# Side-chain requirements of a nanobody against a HicB-like antitoxin

The surface covered by the binder is built from helices bearing aromatic and acidic side chains, a short stretch of strand, and two loops, one of which contains a pair of prolines. It belongs to the target, a HicB-like antitoxin domain-containing protein from Stomatobaculum. The binder is a nanobody (VHH) of 120 residues, with three binding loops called CDR1, CDR2 and CDR3.

Target sequence: MSRYAYPTIFTPEAEGGYSVHFPDLQSCYTCGDTLTDAIYMAEDVLAFTLFGFEQENTTPPVPSEHLTAPAGSFVNWILGNTIWYRKREECRKRKEAKENAQKS

Starting binder sequence: QVQLQESGGGLVQPGGSLRLSCAASGFTIMFHDMYWVRQAPEKGLEWVSTIELSGGNTYYKDSVKGRFTVSRDNAKNTLYLQMNSLKPEDAAQYYCATFKYDGTEWRDYRGQGTQVTVSS

Co-folded model of the target and the binder:
Amino acid sequence: MSRYAYPTIFTPEAEGGYSVHFPDLQSCYTCGDTLTDAIYMAEDVLAFTLFGFEQENTTPPVPSEHLTAPAGSFVNWILGNTIWYRKREECRKRKEAKENAQKS
Amino acid sequence: QVQLQESGGGLVQPGGSLRLSCAASGFTIMFHDMYWVRQAPEKGLEWVSTIELSGGNTYYKDSVKGRFTVSRDNAKNTLYLQMNSLKPEDAAQYYCATFKYDGTEWRDYRGQGTQVTVSS
Repeated sequence: MSRYAYPTIFTPEAEGGYSVHFPDLQSCYTCGDTLTDAIYMAEDVLAFTLFGFEQENTTPPVPSEHLTAPAGSFVNWILGNTIWYRKREECRKRKEAKENAQKS
Repeated sequence: QVQLQESGGGLVQPGGSLRLSCAASGFTIMFHDMYWVRQAPEKGLEWVSTIELSGGNTYYKDSVKGRFTVSRDNAKNTLYLQMNSLKPEDAAQYYCATFKYDGTEWRDYRGQGTQVTVSS
């Protein structure tokens, strides 16, 4: 499984733009200058975070289905896909194995 | 099994420098915020520095800002604390730590620590 969905809290900032965090995922946060940018960045940070859980063979926390946002903020559901981080890691491993074989 | 192993402590004169290392095993440090805490005799644990998982932003307690630098080497799975211009007040047992989900709950992990002593 490479696709995951998690609820996020989007908070509009006084200077414009949005702060974004995932209550279920500690240290999973980002921002964007527009709503579109904030969603794009949220998808990427979620994908990176979930790729970390995959690499560590750890089941991630269950998404909160009934999340309520504080006043002035709103909930947005974000889809994260780990496929690009998986492919990047596969390429890195092949390069490393080639270099190690050349040393022996 | 998650393990954190600090090293690089020792005795140094005031104004001197030390570089602490924290070797991590059982998890990959690039996916986690990592931090340093310290404990002096008769005092509780005191936060010193944090390095974030994402862009690698760093944060410091005011009293060490400008003197200490936290960094990491993801390839070696190792966290570092460069401590310059050391003062007697910096003498403590130093621990590296992380807050990590273990599949059931979020838990704090830290190592055994390394002792830093500052004296003339």

All structures and outcomes here are computed rather than measured, so every effect on binding is a prediction. Residues are numbered sequentially along each chain, not by an antibody scheme. Each mutant is made from, and compared with, the best design so far, called the parent sequence.

## 1. Mutant F31Y

The binder bearing F31Y is predicted to stick to the target less well than the parent sequence. In CDR1, F31 lies against the target's helical residues F48, F51, G52 and Q55, whereas the tyrosine mutant cannot be placed reliably. The added hydroxyl may be hard to accommodate on this largely nonpolar patch.

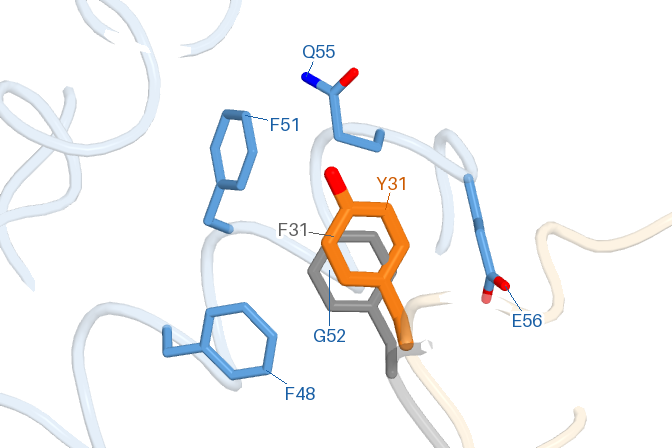
Binder edit F31Y, with the old side chain in gray, the new one in orange, and target residues F48, F51, G52, Q55 and E56 in blue. Only one of the repeated predictions is pictured each time, with dashes for its possible hydrogen bonds; the text follows the consensus of the predictions, so the two can differ.

## 2. Mutant G103N

With G103N in place, the modelled binder appears to roughly match the parent sequence. G103 in CDR3 only grazes target T58 and T59, while asparagine rests against T58 and hydrogen-bonds to the T59 backbone. The new bond perhaps just repays the cost of displacing water, and the edit is not carried forward.

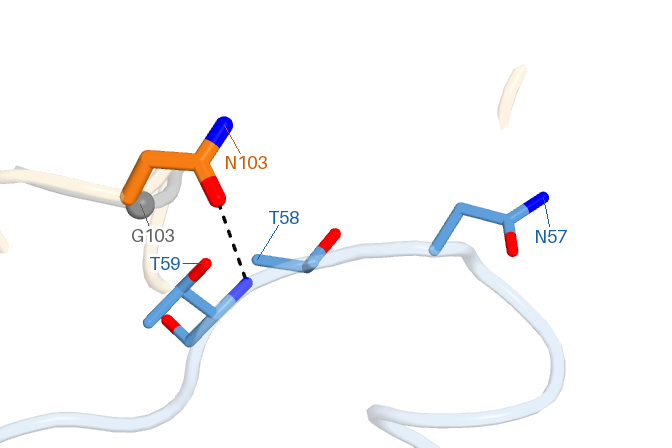
Binder edit G103N beside target N57, T58 and T59.

## 3. Mutant H32K and Y101L

For H32K with Y101L, predicted binding deteriorates sharply. In the parent sequence, H32 of CDR1 touches and hydrogen-bonds to target E56, and Y101 of CDR3 lies against target F53, P60 and P61. The mutant has no dependable pose. Lysine may miss the histidine's bonding geometry, and leucine lacks a flat face to lay against proline, but the two effects cannot be separated.

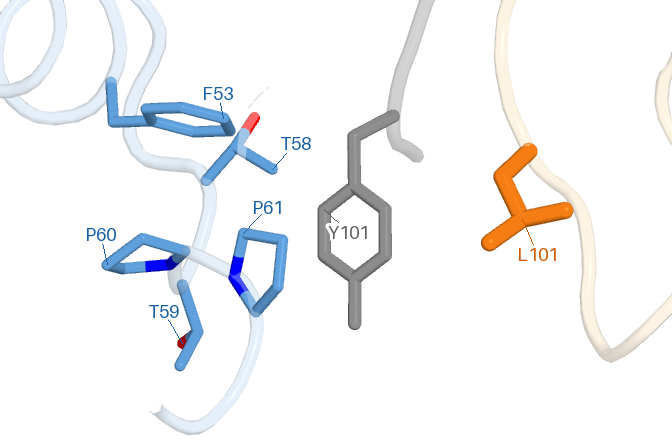
Binder edit Y101L, laid onto the earlier design's pose, near target F53, P60 and P61.

## 4. Mutant F31Q and K100N

Binding after F31Q and K100N is computed to be much weaker. The edits remove both the CDR1 ring that covers the target's F48 patch and the CDR3 charge that forms a salt bridge with target E56, and no convincing complex emerges. Neutral amides are poor substitutes for either, so each edit could contribute.

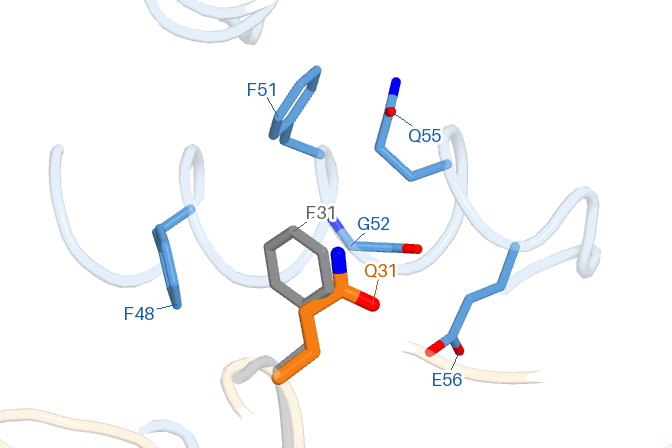
Binder edit F31Q, laid onto the earlier design's pose, with target F48, F51, G52 and Q55.

## 5. Mutant F27N

Introducing F27N into the binder greatly lowers its predicted affinity. F27 in CDR1 makes only glancing contact with target E56, yet the mutant's placement becomes uncertain. The contacts do not explain this loss. An aromatic residue here often supports the fold of CDR1 in antibodies, a role that asparagine would probably fill poorly.

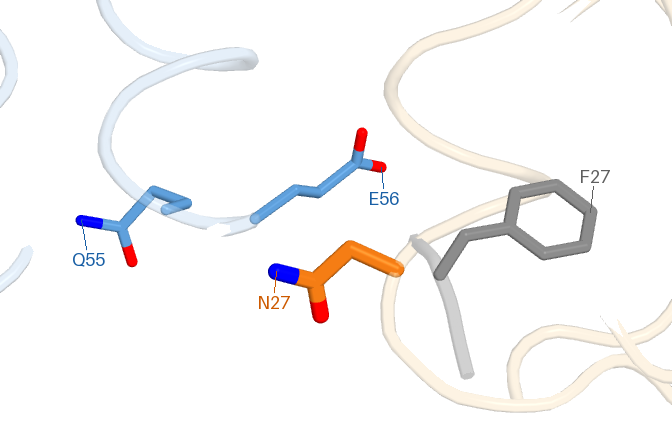
Binder edit F27N, laid onto the earlier design's pose, near target Q55 and E56.

## 6. Mutant F31R

The CDR1 edit F31R severely weakens modelled binding. Where phenylalanine sits on target F48, F51, G52 and Q55, arginine yields no trustworthy arrangement. A long, charged side chain is costly to bury, and presumably fits this patch less well than a compact nonpolar ring.

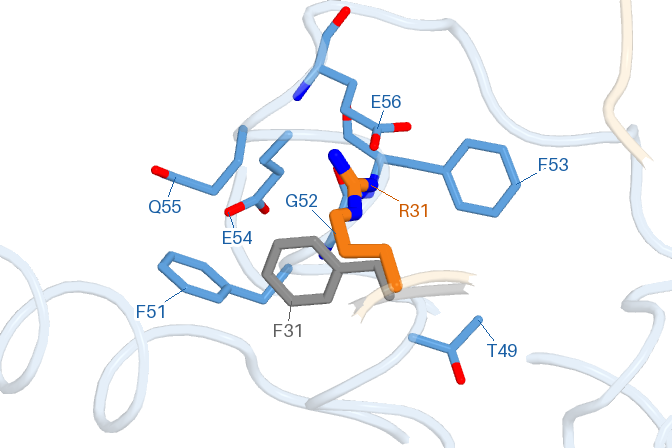
Binder edit F31R, laid onto the earlier design's pose, with target F51, G52, Q55 and E56.

## 7. Mutant S54Y and F99S

The binder bearing S54Y and F99S is predicted to stick to the target far better than the parent sequence. S54 in CDR2 has no consistent partner, but tyrosine reaches the target's helical M41, D44, V45 and F48 and hydrogen-bonds to D44. In CDR3, S99 replaces packing against target Q26 with a hydrogen bond to it, and binder W106 gains contact with target F53.

Tyrosine suits a nonpolar surface with an acidic neighbour, although this mutant alone cannot divide the credit. Both edits enter the new parent sequence.

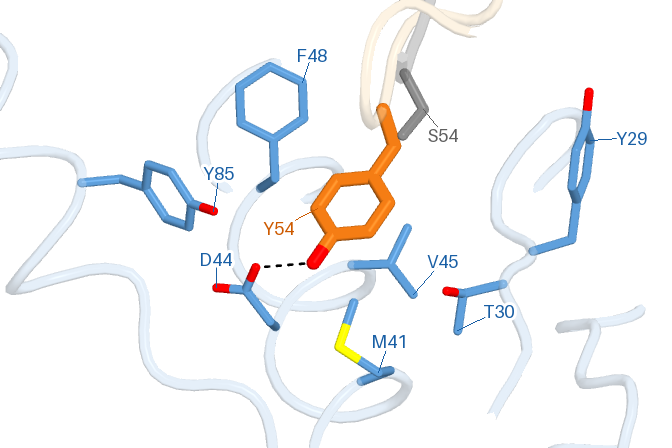
Binder edit S54Y among target M41, D44, V45 and F48.

## 8. Mutant F27Y and Y101F

With F27Y and Y101F in place, the modelled binder appears to fall far short of the parent sequence. Binder residue 27 still skims target E56, and residue 101 still meets target F53, P60 and P61, though binder W106 loses contact with F53. Such small changes in contact do not account for so large a drop. The hydroxyl added in CDR1, the one removed in CDR3, or both may be responsible.

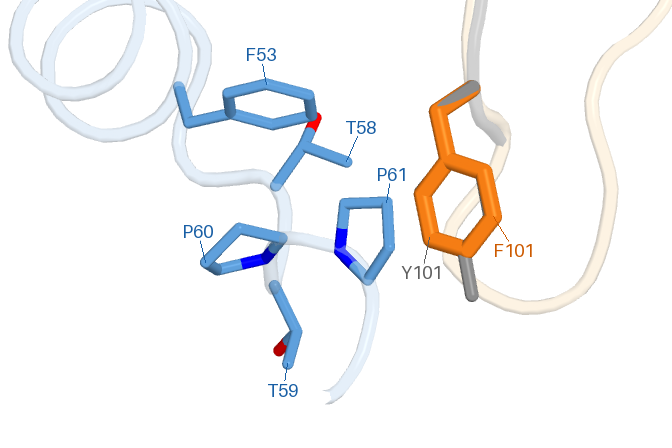
Binder edit Y101F against target F53, P60 and P61.

## 9. Mutant G103I

For G103I, predicted binding deteriorates greatly relative to the parent sequence. Glycine passes lightly by target T58 and T59, and with isoleucine the complex can no longer be modelled with confidence. Since asparagine is tolerated here in the starting binder, the difficulty may be isoleucine's branched, nonpolar bulk beside a polar stretch of loop.

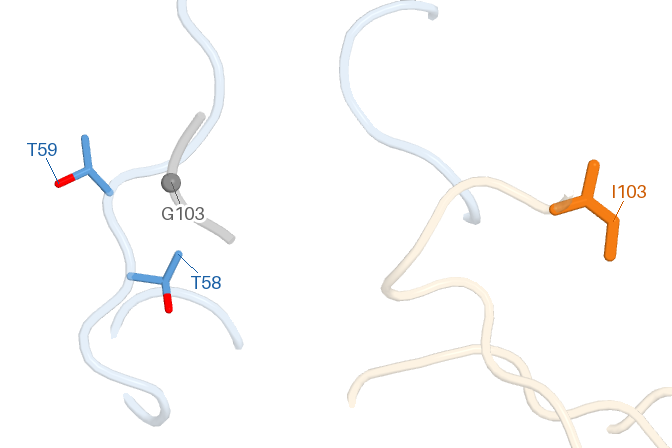
Binder edit G103I, laid onto the earlier design's pose, beside target T58 and T59.

## 10. Mutant F27W

Binding after F27W is expected to be weaker. Tryptophan, like phenylalanine, hardly reaches target E56, but the neighbouring binder residue T28 loses its backbone hydrogen bond to E56. This suggests that the larger ring shifts CDR1, and that aromatic character alone is not enough at position 27.

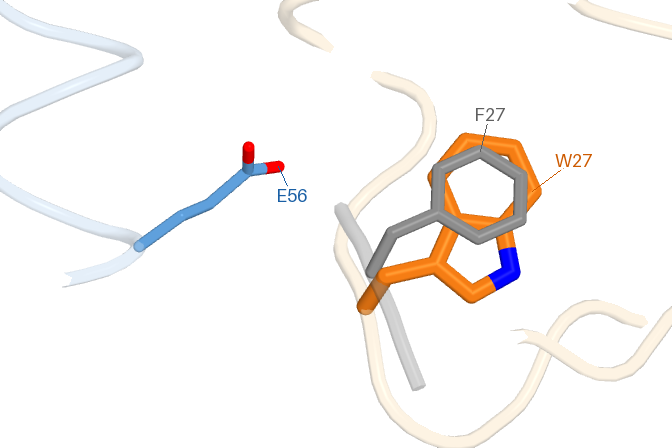
Binder edit F27W near target E56.

## 11. Mutant Y54D

Introducing Y54D into the binder lowers its computed affinity. Aspartate in CDR2 retains contact with target F48 but gives up M41, V45 and D44, including the hydrogen bond, and binder W106 parts from target F53. The lost packing is a likely cause, perhaps compounded by a negative charge near the target's D44.

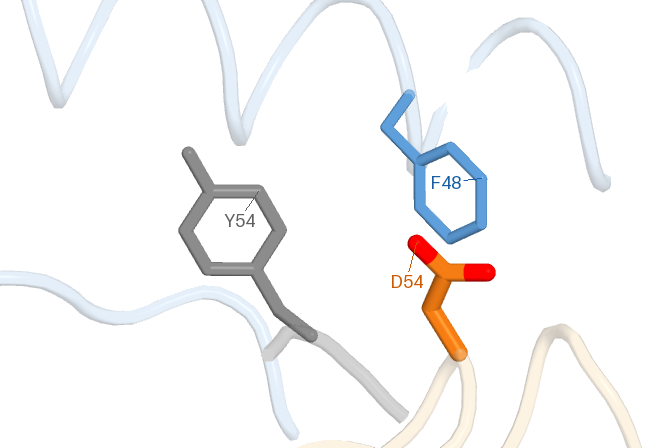
Binder edit Y54D near target F48, with the old binder laid onto the new pose.

## 12. Mutant F27K

The CDR1 edit F27K weakens predicted binding. Unlike phenylalanine, lysine forms a hydrogen bond to target Q55 and a salt bridge with target E89. However, binder T28 loses its backbone bond to target E56, and binder M30 and L53 come away from target F48 and S27, respectively. The new polar contacts apparently do not make up for the disturbance elsewhere.

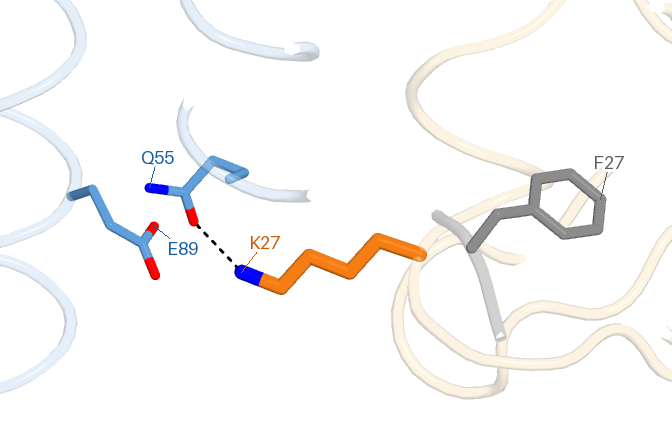
Binder edit F27K near target Q55 and E89, with the old binder laid onto the new pose.

## 13. Mutant F31M

The binder bearing F31M is predicted to hold the target far less well than the parent sequence. Methionine keeps CDR1 in contact with target F48, F51 and G52 but no longer reaches Q55. Hydrophobicity alone therefore seems insufficient, as a flexible chain may not reproduce the broad, rigid face of a phenyl ring.

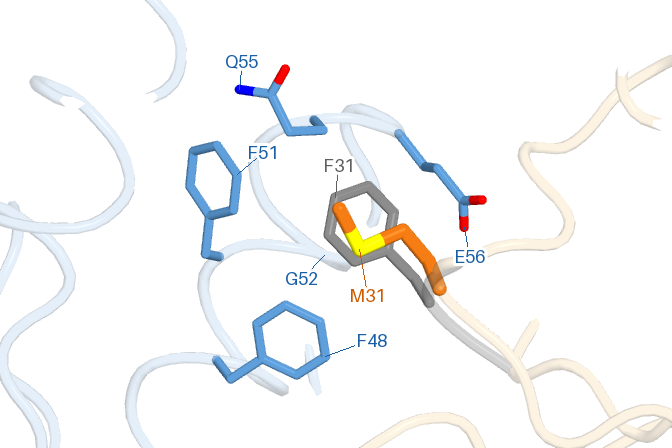
Binder edit F31M with target F48, F51, G52 and Q55.

## 14. Mutant F31H

With F31H in place, the modelled binder appears to underperform the parent sequence by a wide margin. Histidine also meets target F48, F51 and G52 while missing Q55, and binder M30 loses its contact with F48. The ring is flat, but probably too small and polar to stand in for phenylalanine.

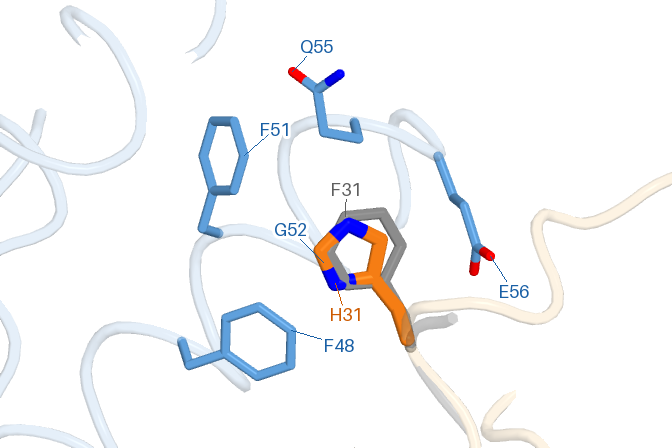
Binder edit F31H beside target F48, F51, G52 and Q55.

## 15. Mutant S99W and W106Y

For the CDR3 pair S99W and W106Y, computed binding deteriorates. Binder residue 99 trades its hydrogen bond to target Q26 for packing. Y106 stays against target L25 and Q26 and bonds to the Q26 backbone, but lacks tryptophan's reach to target F53 and P61. Either the bulk at 99 or the smaller ring at 106 could underlie the decline.

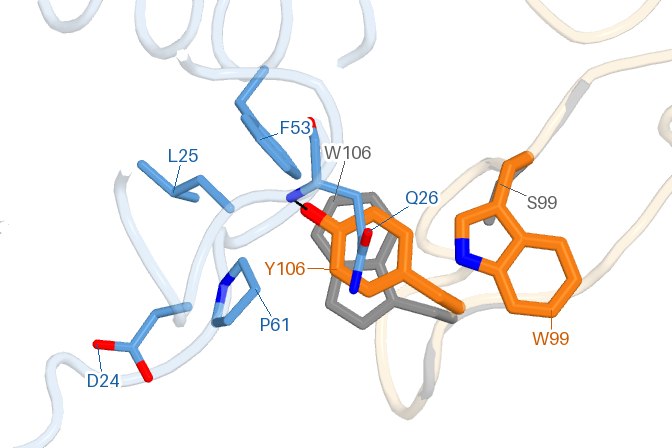
Binder edits W106Y and S99W with target D24, L25, Q26, F53 and P61.

## 16. Mutant D33S

Binding after D33S is predicted to be about the same. D33 in CDR1 touches target S27 and hydrogen-bonds to both S27 and Y29, whereas serine only brushes S27. Those bonds may yield little once the cost of stripping water from a carboxylate is paid. The parent sequence keeps D33.

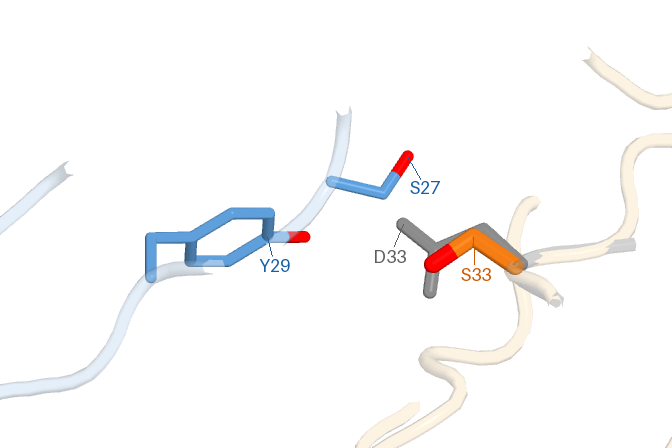
Binder edit D33S near target S27 and Y29.

## 17. Mutant T28L

Introducing T28L into the binder raises its predicted affinity. The backbone hydrogen bond from this CDR1 position to target E56 survives, and leucine adds packing against the same residue. Glutamate has a nonpolar stem beneath its charged tip, which may be why a hydrophobic neighbour helps. T28L joins the parent sequence.

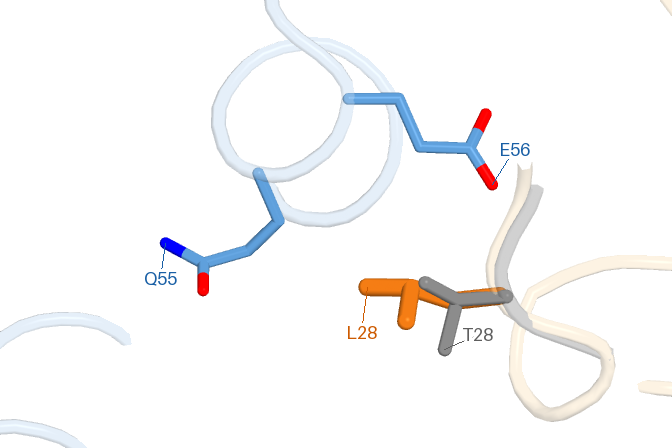
Binder edit T28L beside target Q55 and E56.

## 18. Mutant Y54A

The CDR2 edit Y54A weakens modelled binding. Alanine touches only target F48, losing the packing on M41, D44 and V45 and the bond to D44. Because no charge is introduced, this mutant indicates more directly than Y54D that the tyrosine side chain itself contributes.

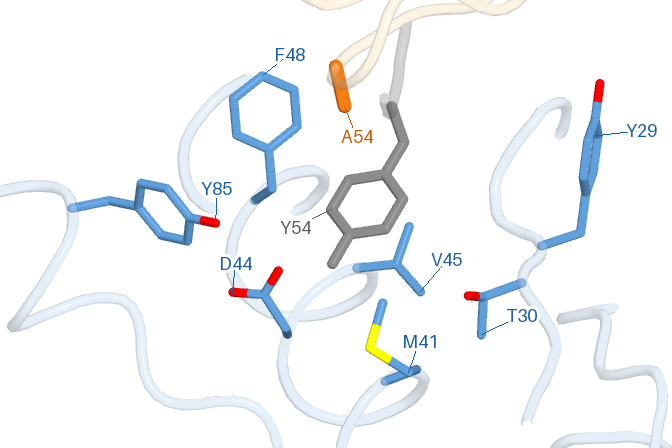
Binder edit Y54A among target M41, D44, V45 and F48.

## 19. Mutant L53G

The binder bearing L53G is predicted to stick to the target better than the parent sequence. L53 in CDR2 rests on target S27 and F48, while glycine keeps only a faint contact with F48, so the contacts do not explain the gain. Glycine may relieve crowding or let the loop settle more easily around binder Y54. The edit is retained.

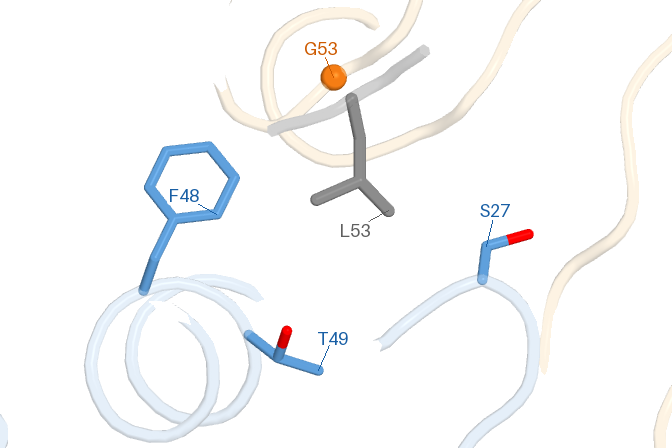
Binder edit L53G near target S27, F48 and T49.

## The resulting design and the preferences of the target

The best design overall is mutant 19, which carries T28L, L53G, S54Y and F99S. It is predicted to bind far better than the starting binder, and its interface is modelled with confidence.

Final binder sequence: QVQLQESGGGLVQPGGSLRLSCAASGFLIMFHDMYWVRQAPEKGLEWVSTIEGYGGNTYYKDSVKGRFTVSRDNAKNTLYLQMNSLKPEDAAQYYCATSKYDGTEWRDYRGQGTQVTVSS

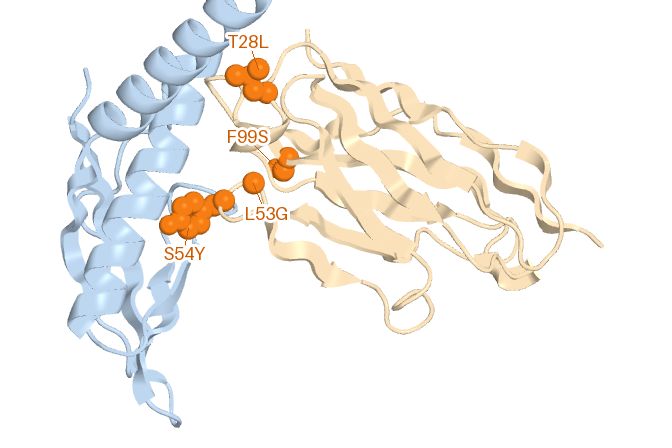
The whole final complex, with the target in pale blue, the binder in pale orange, and side chains that differ from the start as orange spheres.

The predictions favor aromatic side chains fitted to the target's helical surface. Binder position 31 calls for phenylalanine against target F48, F51, G52 and Q55, with tyrosine, methionine, histidine and arginine all faring worse. Position 54 prefers tyrosine to alanine or aspartate, apparently because it spans target M41, V45 and F48 while bonding to D44. In CDR3, Y101 covers target F53, P60 and P61, W106 covers target L25, Q26 and P61, and the small, polar S99 bonds to Q26, although the evidence for these three comes only from paired edits.

Target E56 is the polar hub of the modelled interface, engaged by binder H32, K100 and the backbone of residue 28, where leucine is favored over threonine. The histidine and lysine seem worth keeping, again on the evidence of paired edits. By contrast, the hydrogen bonds of binder D33 appear dispensable, and the contact of binder E52 with target Y29 is untested.

The predictions also favor binder residues that make little contact and may instead shape the loops: phenylalanine at 27, glycine at 53, and glycine or asparagine at 103. They argue against replacing F27 or F31, shortening Y54, placing isoleucine at 103, and adding peripheral polar contacts at the expense of the fit of CDR1.